The target is a putative gamma-glutamylcyclotransferase from Oxalobacteraceae.

Target sequence: MSTPIFTYGSLMFLQVWSRVVRGSYRSAPATLAGHARFALKDETYPGVIVQADSKVAGLLYFEVSAPDVAALDAFEGHEYRRVPVGVTLESGETVEAHTYLYLLPEKLSDSPWLPEAFQMERFIGSYCREKLGE

Starting minibinder sequence: MKRLLEIFEKLYEKYLEPLGEDEEETLSSYSDEDIEEDLKENIPGLDEDEPNFAQIVFNLRYMSKKDFKEFIEYLKEQ

Co-folded model of the target and the binder:
């Protein structure tokens, strides 16, 4: 059984993704409406929450295997919850997928998270090393 | 990992090495469509049928030159 997964943060970067999952999957750009992406306070990575009139650009992976979904769940940990969402492809088609909502809005800053500002080395050296057993 | 390494080595040589000394410079100012079209035209065999294609496009746009080089070294060790 496979699951479509929408990502919007550190997992969009292959340096992170390649450390977490084993498979290779077809992917496409997608948009998640009714949500907003914010940088966490004092961290390198983002959280997404429900917010009307906002949208989040990210990547949809169409057929993520059950073992790799389990790895993603473990990587995201208890601060995120995997939930069903609809995402829109560039074609306008809507695809039912899952994404990771952030559960602790008090830890979010007021600043949008920007992919071009992602501090990869800091993220790998701290979060990834801690979550993946070094 | 070998296929991804081959792709990333070609991408570095073609797109990132020419950017010069700014290790934090990215191609994020280009649209996805511009990058996709250029890849299909200039990198043999790289199109939407490639696994991770959208991810490759994203990473070409948003990885810094430094991070890109470090990823290549990571892939060589897998």
């Amino acid at each position: 059984m496979s699951t479509p997964i929408f990502t919007y943060g550190s997992l969009m970067f292959l340096q992170v993704w390649s450390r977490v999952v084993r498979g290779s999957y077809r992917s496409a750009p997608a948009t998640l409406a009714g949500h907003a992406r914010f940088a966490l306070k004092d961290e390198t990575y983002p959280g997404v929450i429900v917010q009307a009139d906002s949208k989040v650009a990210g990547l949809l992976y169409f057929e993520v295997s059950a073992p790799d979904v389990a790895a993603l769940d473990a990587f995201e940990g208890h601060e995120y919850r995997r939930v069903p969402v609809g995402v829109t492809l560039e074609s306008g088609e809507t695809v039912e997928a899952h994404t990771y909502l952030y559960l602790l809005p008090e830890k979010l800053s007021d600043s949008p998270w920007l992919p071009e500002a992602f501090q990869m080395e800091r993220f790998i050296g701290s979060y990834c090393r801690e979550k993946l057993g070094e | 990992m070998k296929r991804l390494l081959e792709i990333f080595e070609k991408l570095y040589e073609k797109y990132l090495e020419p950017l010069g000394e700014d290790e934090e410079e990215t191609l994020s100012s280009y649209s996805d469509e511009d990058i996709e079209e250029d890849l299909k035209e200039n990198i043999p065999g790289l199109d939407e049928d490639e696994p991770n294609f959208a991810q490759i496009v994203f990473n070409l746009r948003y990885m810094s030159k430094k991070d890109f080089k470090e990823f290549i070294e990571y892939l060589k060790e897998q």

Nothing here has been measured: all structures and outcomes are computed predictions.

Trial 1 makes N52Q and Y74W in the binder. Loop residue N52 shares a backbone hydrogen bond with target Y25, and Y74 in helix 4 rests against target R19. This variant is predicted to bind more strongly than the start, so both changes carry forward. Q52 only grazes the target, W74 reaches target S18 as well as R19, and binder M63 gains contact with target M120. The larger ring may help, but neither change is tested alone.

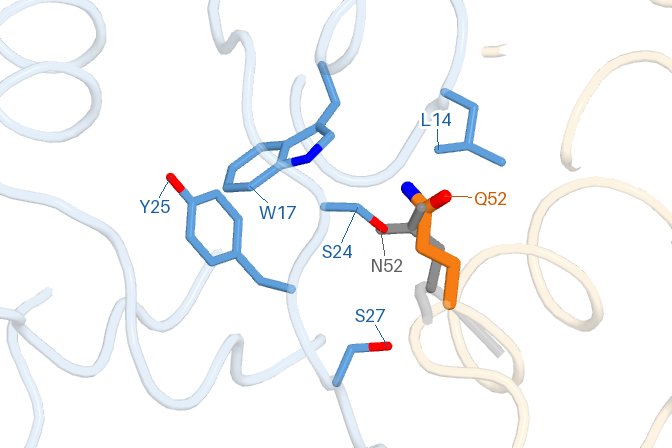
N52Q near target L14, W17, S24, Y25 and S27, with the old side chain gray, the new one orange and target residues blue. The close-ups each come from a single predicted structure, whose polar contacts are dashed; the discussion ignores those that don't recur across predictions.

Trial 2 combines Y62F and M63Y. Y62 in helix 3 lies against target F13, P115 and E116, and loop residue M63 touches target M120. The predicted result is a far poorer binder than the best design so far. F62 keeps the same partners, Y63 adds target F13 and a hydrogen bond to the Q15 backbone, and binder A54 loses target P29. These contacts don't readily explain so large a drop.

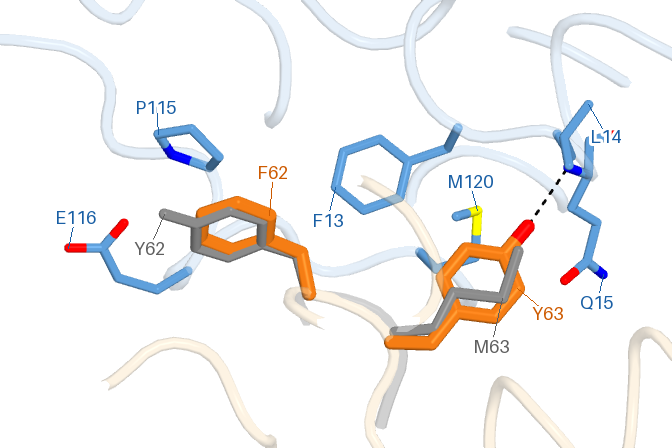
M63Y and Y62F with target F13, L14, Q15, P115, E116 and M120.

Trial 3 tries N59G and D67I. N59 in helix 3 hydrogen-bonds to the target backbone at M12 and L14 and touches F13 and L14, while D67 in helix 4 meets target M120. The outcome is a large loss of predicted binding. I67 touches target Q15, M120 and E121, but G59 makes no lasting contact. Glycine removes the hydrogen-bonding amide and tends to destabilize helices, making it the likelier cause.

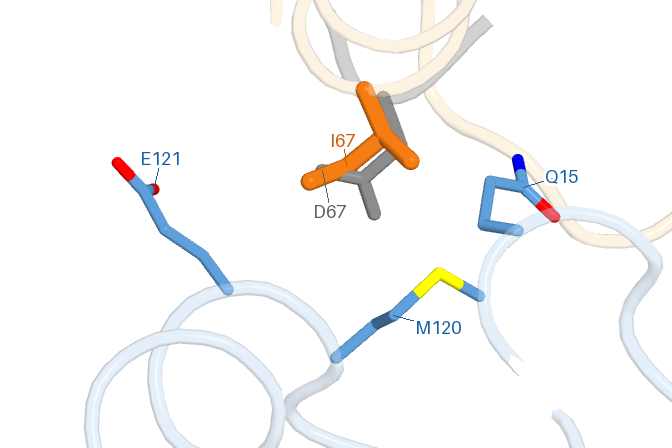
D67I with target Q15, M120 and E121.

Trial 4 pairs P51Y with Y62L. Loop residue P51 shares a backbone hydrogen bond with target S27, and Y62 covers target F13, P115 and E116. The pair sharply weakens predicted affinity, and the binder can no longer be placed reliably. Losing either proline's rigidity or the broad ring at 62 could be responsible.

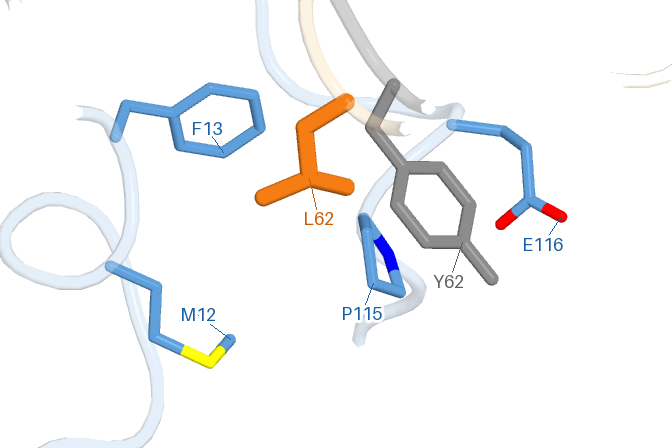
Y62L laid onto the earlier pose, with target M12, F13, P115 and E116.

Trial 5 makes N59Y and F71H. N59 bonds to the target backbone at M12 and L14, and F71 in helix 4 sits against target L14 and Q15. Predicted binding is much weaker than for the best design so far, with no dependable arrangement of the complex. Tyrosine probably cannot reproduce the compact amide's bonds, and histidine is a more polar neighbor for a leucine.

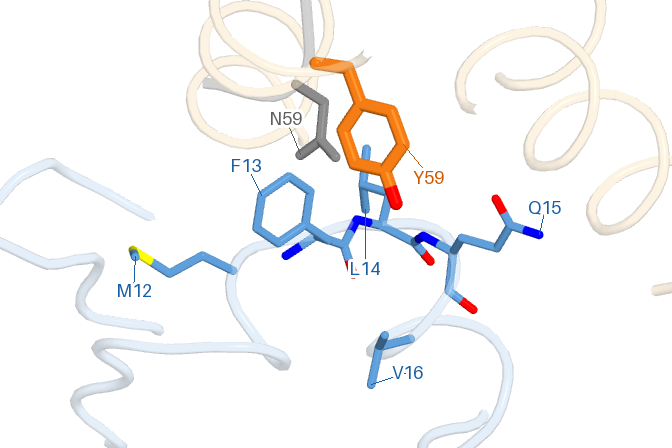
N59Y laid onto the earlier pose, with target M12, F13, L14, Q15 and V16.

Trial 6 changes two helix 3 rings with F58V and Y62W. F58 contacts a hydrophobic patch of target M12, F13, L59 and P115, and binder Y62 shares F13 and P115 with it. Together the changes badly impair modelled binding, leaving the binder's position uncertain. Valine may underfill the patch, while tryptophan may crowd its edge.

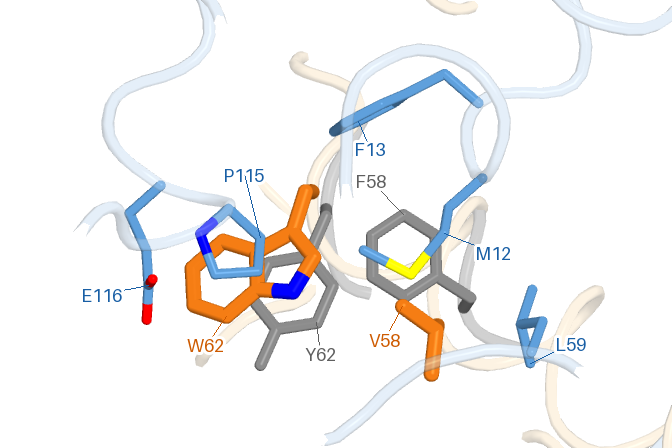
F58V and Y62W laid onto the earlier pose, with target M12, F13, L59, P115 and E116.

Trial 7 tries M1F and F58L. The binder's terminal M1 only brushes target S18, while F58 occupies the hydrophobic patch. This variant is expected to hold the target far more weakly, and no trustworthy pose emerges. Since M1 contributes so little contact, F58L is the main suspect, hinting that hydrophobicity without the ring is insufficient.

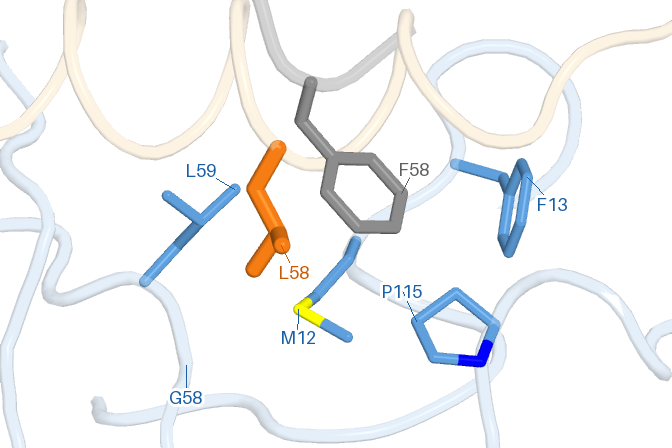
F58L laid onto the earlier pose, with target M12, F13, G58, L59 and P115.

Trial 8 makes E70D and W74Y in helix 4. E70 grazes target Q15, and W74 touches target S18 and R19. The prediction is roughly on par with the best design so far, which stays. D70 sits near the like-charged target E121, Y74 retains only R19, and binder M63 loses target M120. Tryptophan's extra reach appears dispensable.

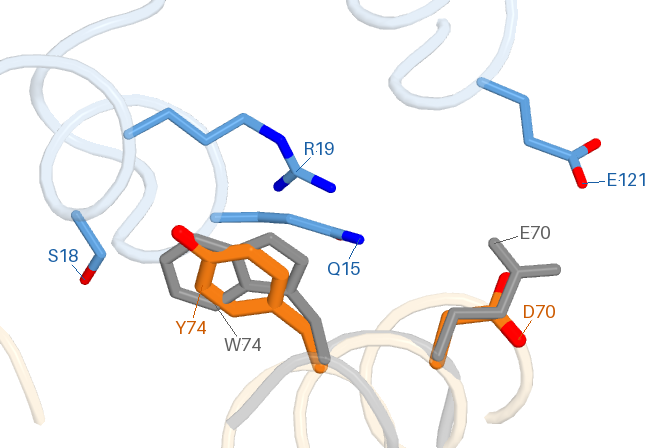
W74Y and E70D with target Q15, S18, R19 and E121.

Trial 9 combines K66M and F71Y, also in helix 4. K66 forms a salt bridge with target E121, and F71 contacts target L14 and Q15. The outcome is essentially no change in predicted binding, and neither is kept. The salt bridge and binder M63's contact with target M120 disappear, while Y71 keeps its partners and hydrogen-bonds to target S18. Either the bridge matters little or the new bond compensates.

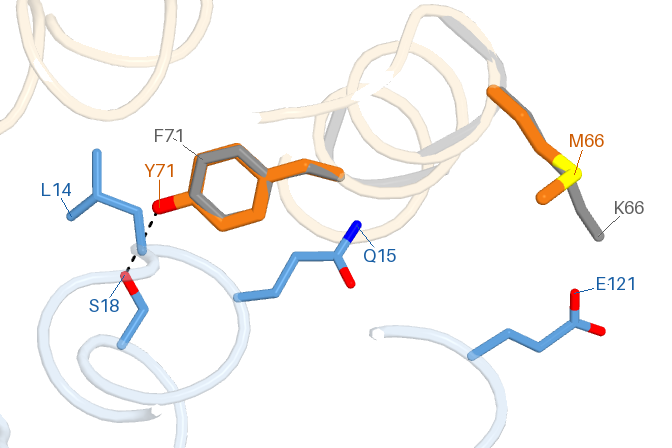
F71Y and K66M with target L14, Q15, S18 and E121.

Trial 10 tries P51L and A54W. P51 has its backbone bond to target S27, and A54 in helix 3 nestles against target S27, A28 and P29. Predicted affinity falls steeply, and the binder has no well-defined placement. An indole probably cannot fit where a methyl meets the target strand, though losing proline may also count.

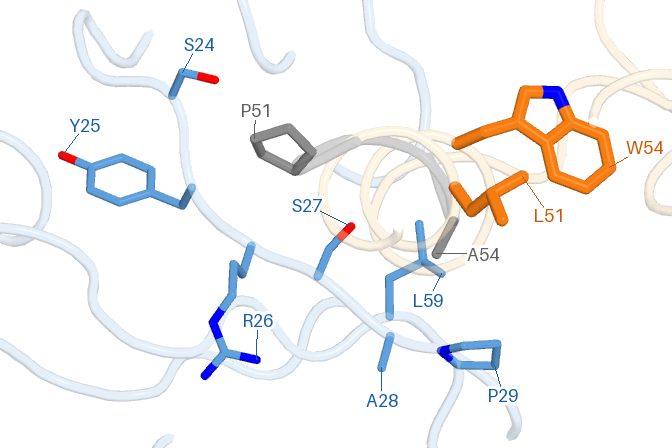
A54W and P51L laid onto the earlier pose, with target S24 through P29 and L59.

Trial 11 pairs A54L with F71Y. A54 faces that same strand, and F71 lies on target L14 and Q15. Computed binding is greatly weakened, again without a reliable pose. Because F71Y is tolerated in trial 9, the likely problem is leucine's bulk at 54.

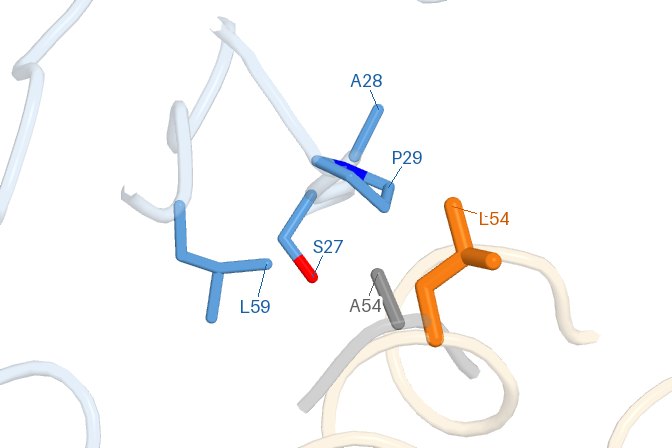
A54L with target S27, A28, P29 and L59.

Trial 12 makes K10S and W74Y. K10 in helix 1 has no persistent target contact, and W74 touches target S18 and R19. The pair hardly moves predicted binding and is not adopted. S10 stays off the interface and Y74 keeps only R19. Binder L4 and M63 lose target L14 and M120 respectively, while binder D67 gains a backbone hydrogen bond to target Q15. Again, either ring seems adequate at 74.

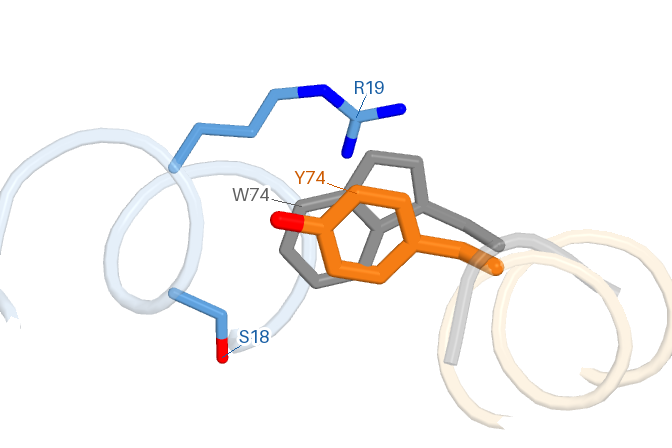
W74Y with target S18 and R19.

Trial 13 combines L4F and Y62L. L4 in helix 1 touches target L14, and Y62 covers target F13, P115 and E116. In this variant, predicted binding is far weaker and the docking is uncertain. Y62L has now accompanied a large loss twice, which points toward it, although crowding by F4 remains possible.

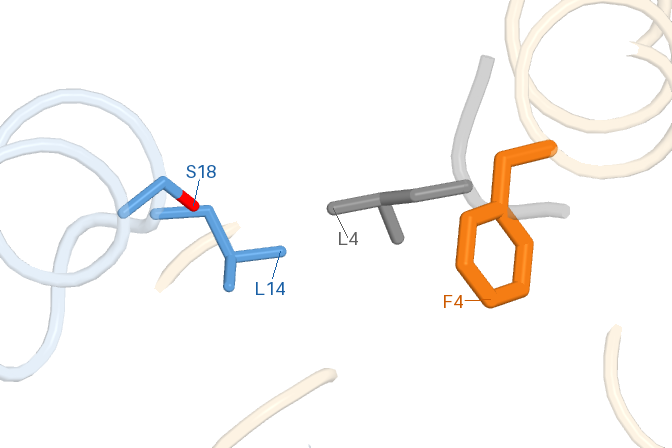
L4F laid onto the earlier pose, with target L14 and S18.

Trial 14 makes E50D and S64K, at two loop positions without lasting target contacts. The predicted result is a better binder than the best design so far, and both changes carry forward. D50 remains off the interface, while K64 skims target E116, A117, F118 and Q119. Binder P51 gains target R26, but binder M63 loses target M120 and binder K66 loses its salt bridge. A positive charge near target E116 might help, though the contacts offer no clear explanation.

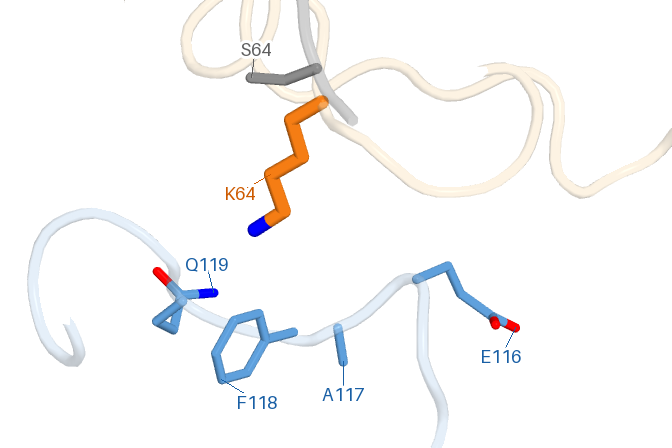
S64K with target E116, A117, F118 and Q119.

Trial 15 tries Y62N and F71L. Y62 lies against target F13, P115 and E116, and F71 against target L14 and Q15. The outcome is a large loss of modelled binding, with no credible placement of the binder. Removing both rings probably strips away too much contact surface.

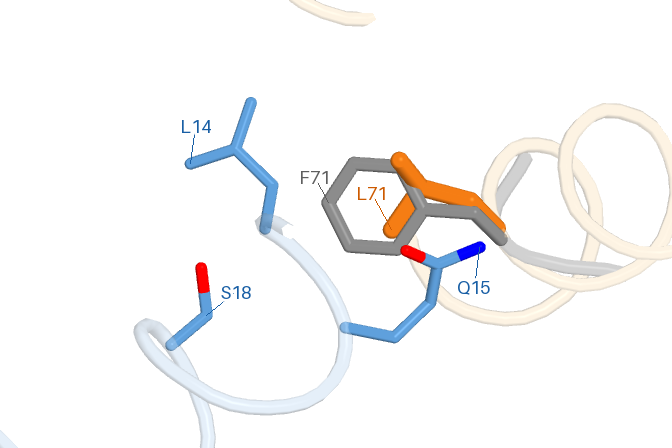
F71L laid onto the earlier pose, with target L14, Q15 and S18.

Trial 16 pairs T26K with F58V. Loop residue T26 brushes target E116, and F58 contacts target M12, F13, L59 and P115. The pair greatly weakens predicted affinity. K26 has no stable contact, V58 no longer reaches P115, and binder N59 loses its bond to target M12. Binder K64 gains a hydrogen bond to the target E116 backbone, and binder K66 regains its bridge to target E121, now also near the like-charged binder D67. The new bonds apparently cannot offset a smaller side chain at 58.

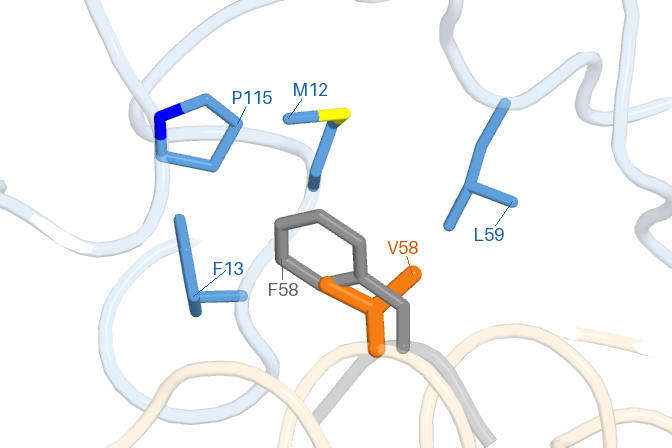
F58V with target M12, F13, L59 and P115.

Trial 17 makes K14V in helix 1 and S29E in a loop, where neither binder residue has a consistent target contact. Predicted binding is about unchanged, and neither change is kept. The new side chains also stay off the interface, which probably explains the result.

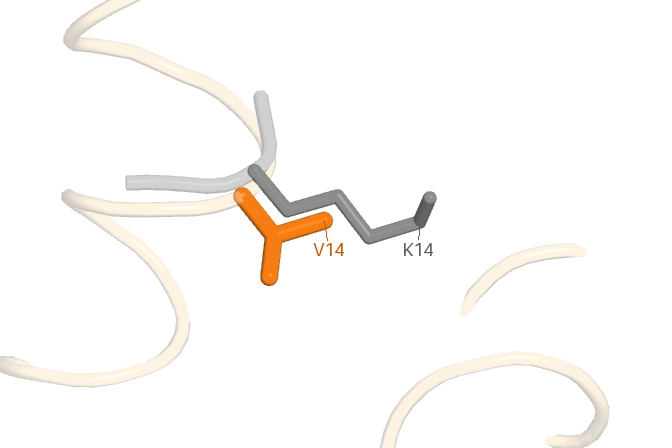
K14V, with no target residue close enough to be drawn.

The overall best is the trial 14 design, carrying E50D, N52Q, S64K and Y74W. It is predicted to bind far better than the start, with a confidently modelled interface.

Final sequence: MKRLLEIFEKLYEKYLEPLGEDEEETLSSYSDEDIEEDLKENIPGLDEDDPQFAQIVFNLRYMKKKDFKEFIEWLKEQ

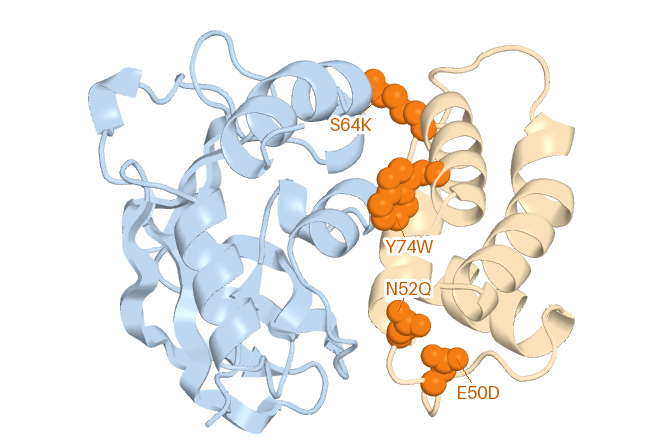
The final complex, with the target pale blue, the binder pale orange and side chains that differ from the start as orange spheres.

The predictions favor an interface carried by binder helix 3: a small A54 against target S27 to P29, aromatic F58 on the hydrophobic patch, the N59 amide bonded to the target backbone at M12 and L14, and Y62 over target F13, P115 and E116. Binder Q55 also hydrogen-bonds to target Y61, but is never varied. Helix 4 adds rings, with phenylalanine or tyrosine at 71 against target L14 and Q15, and tryptophan or tyrosine at 74 against target R19.

They disfavor bulk at 54, smaller aliphatic residues at 58, and the replacements tried at 59 and 62. Keeping P51 is also prudent. Since every change comes in a pair, these assignments are inferences, but the predicted gains come from changes around the edges that leave helix 3 intact.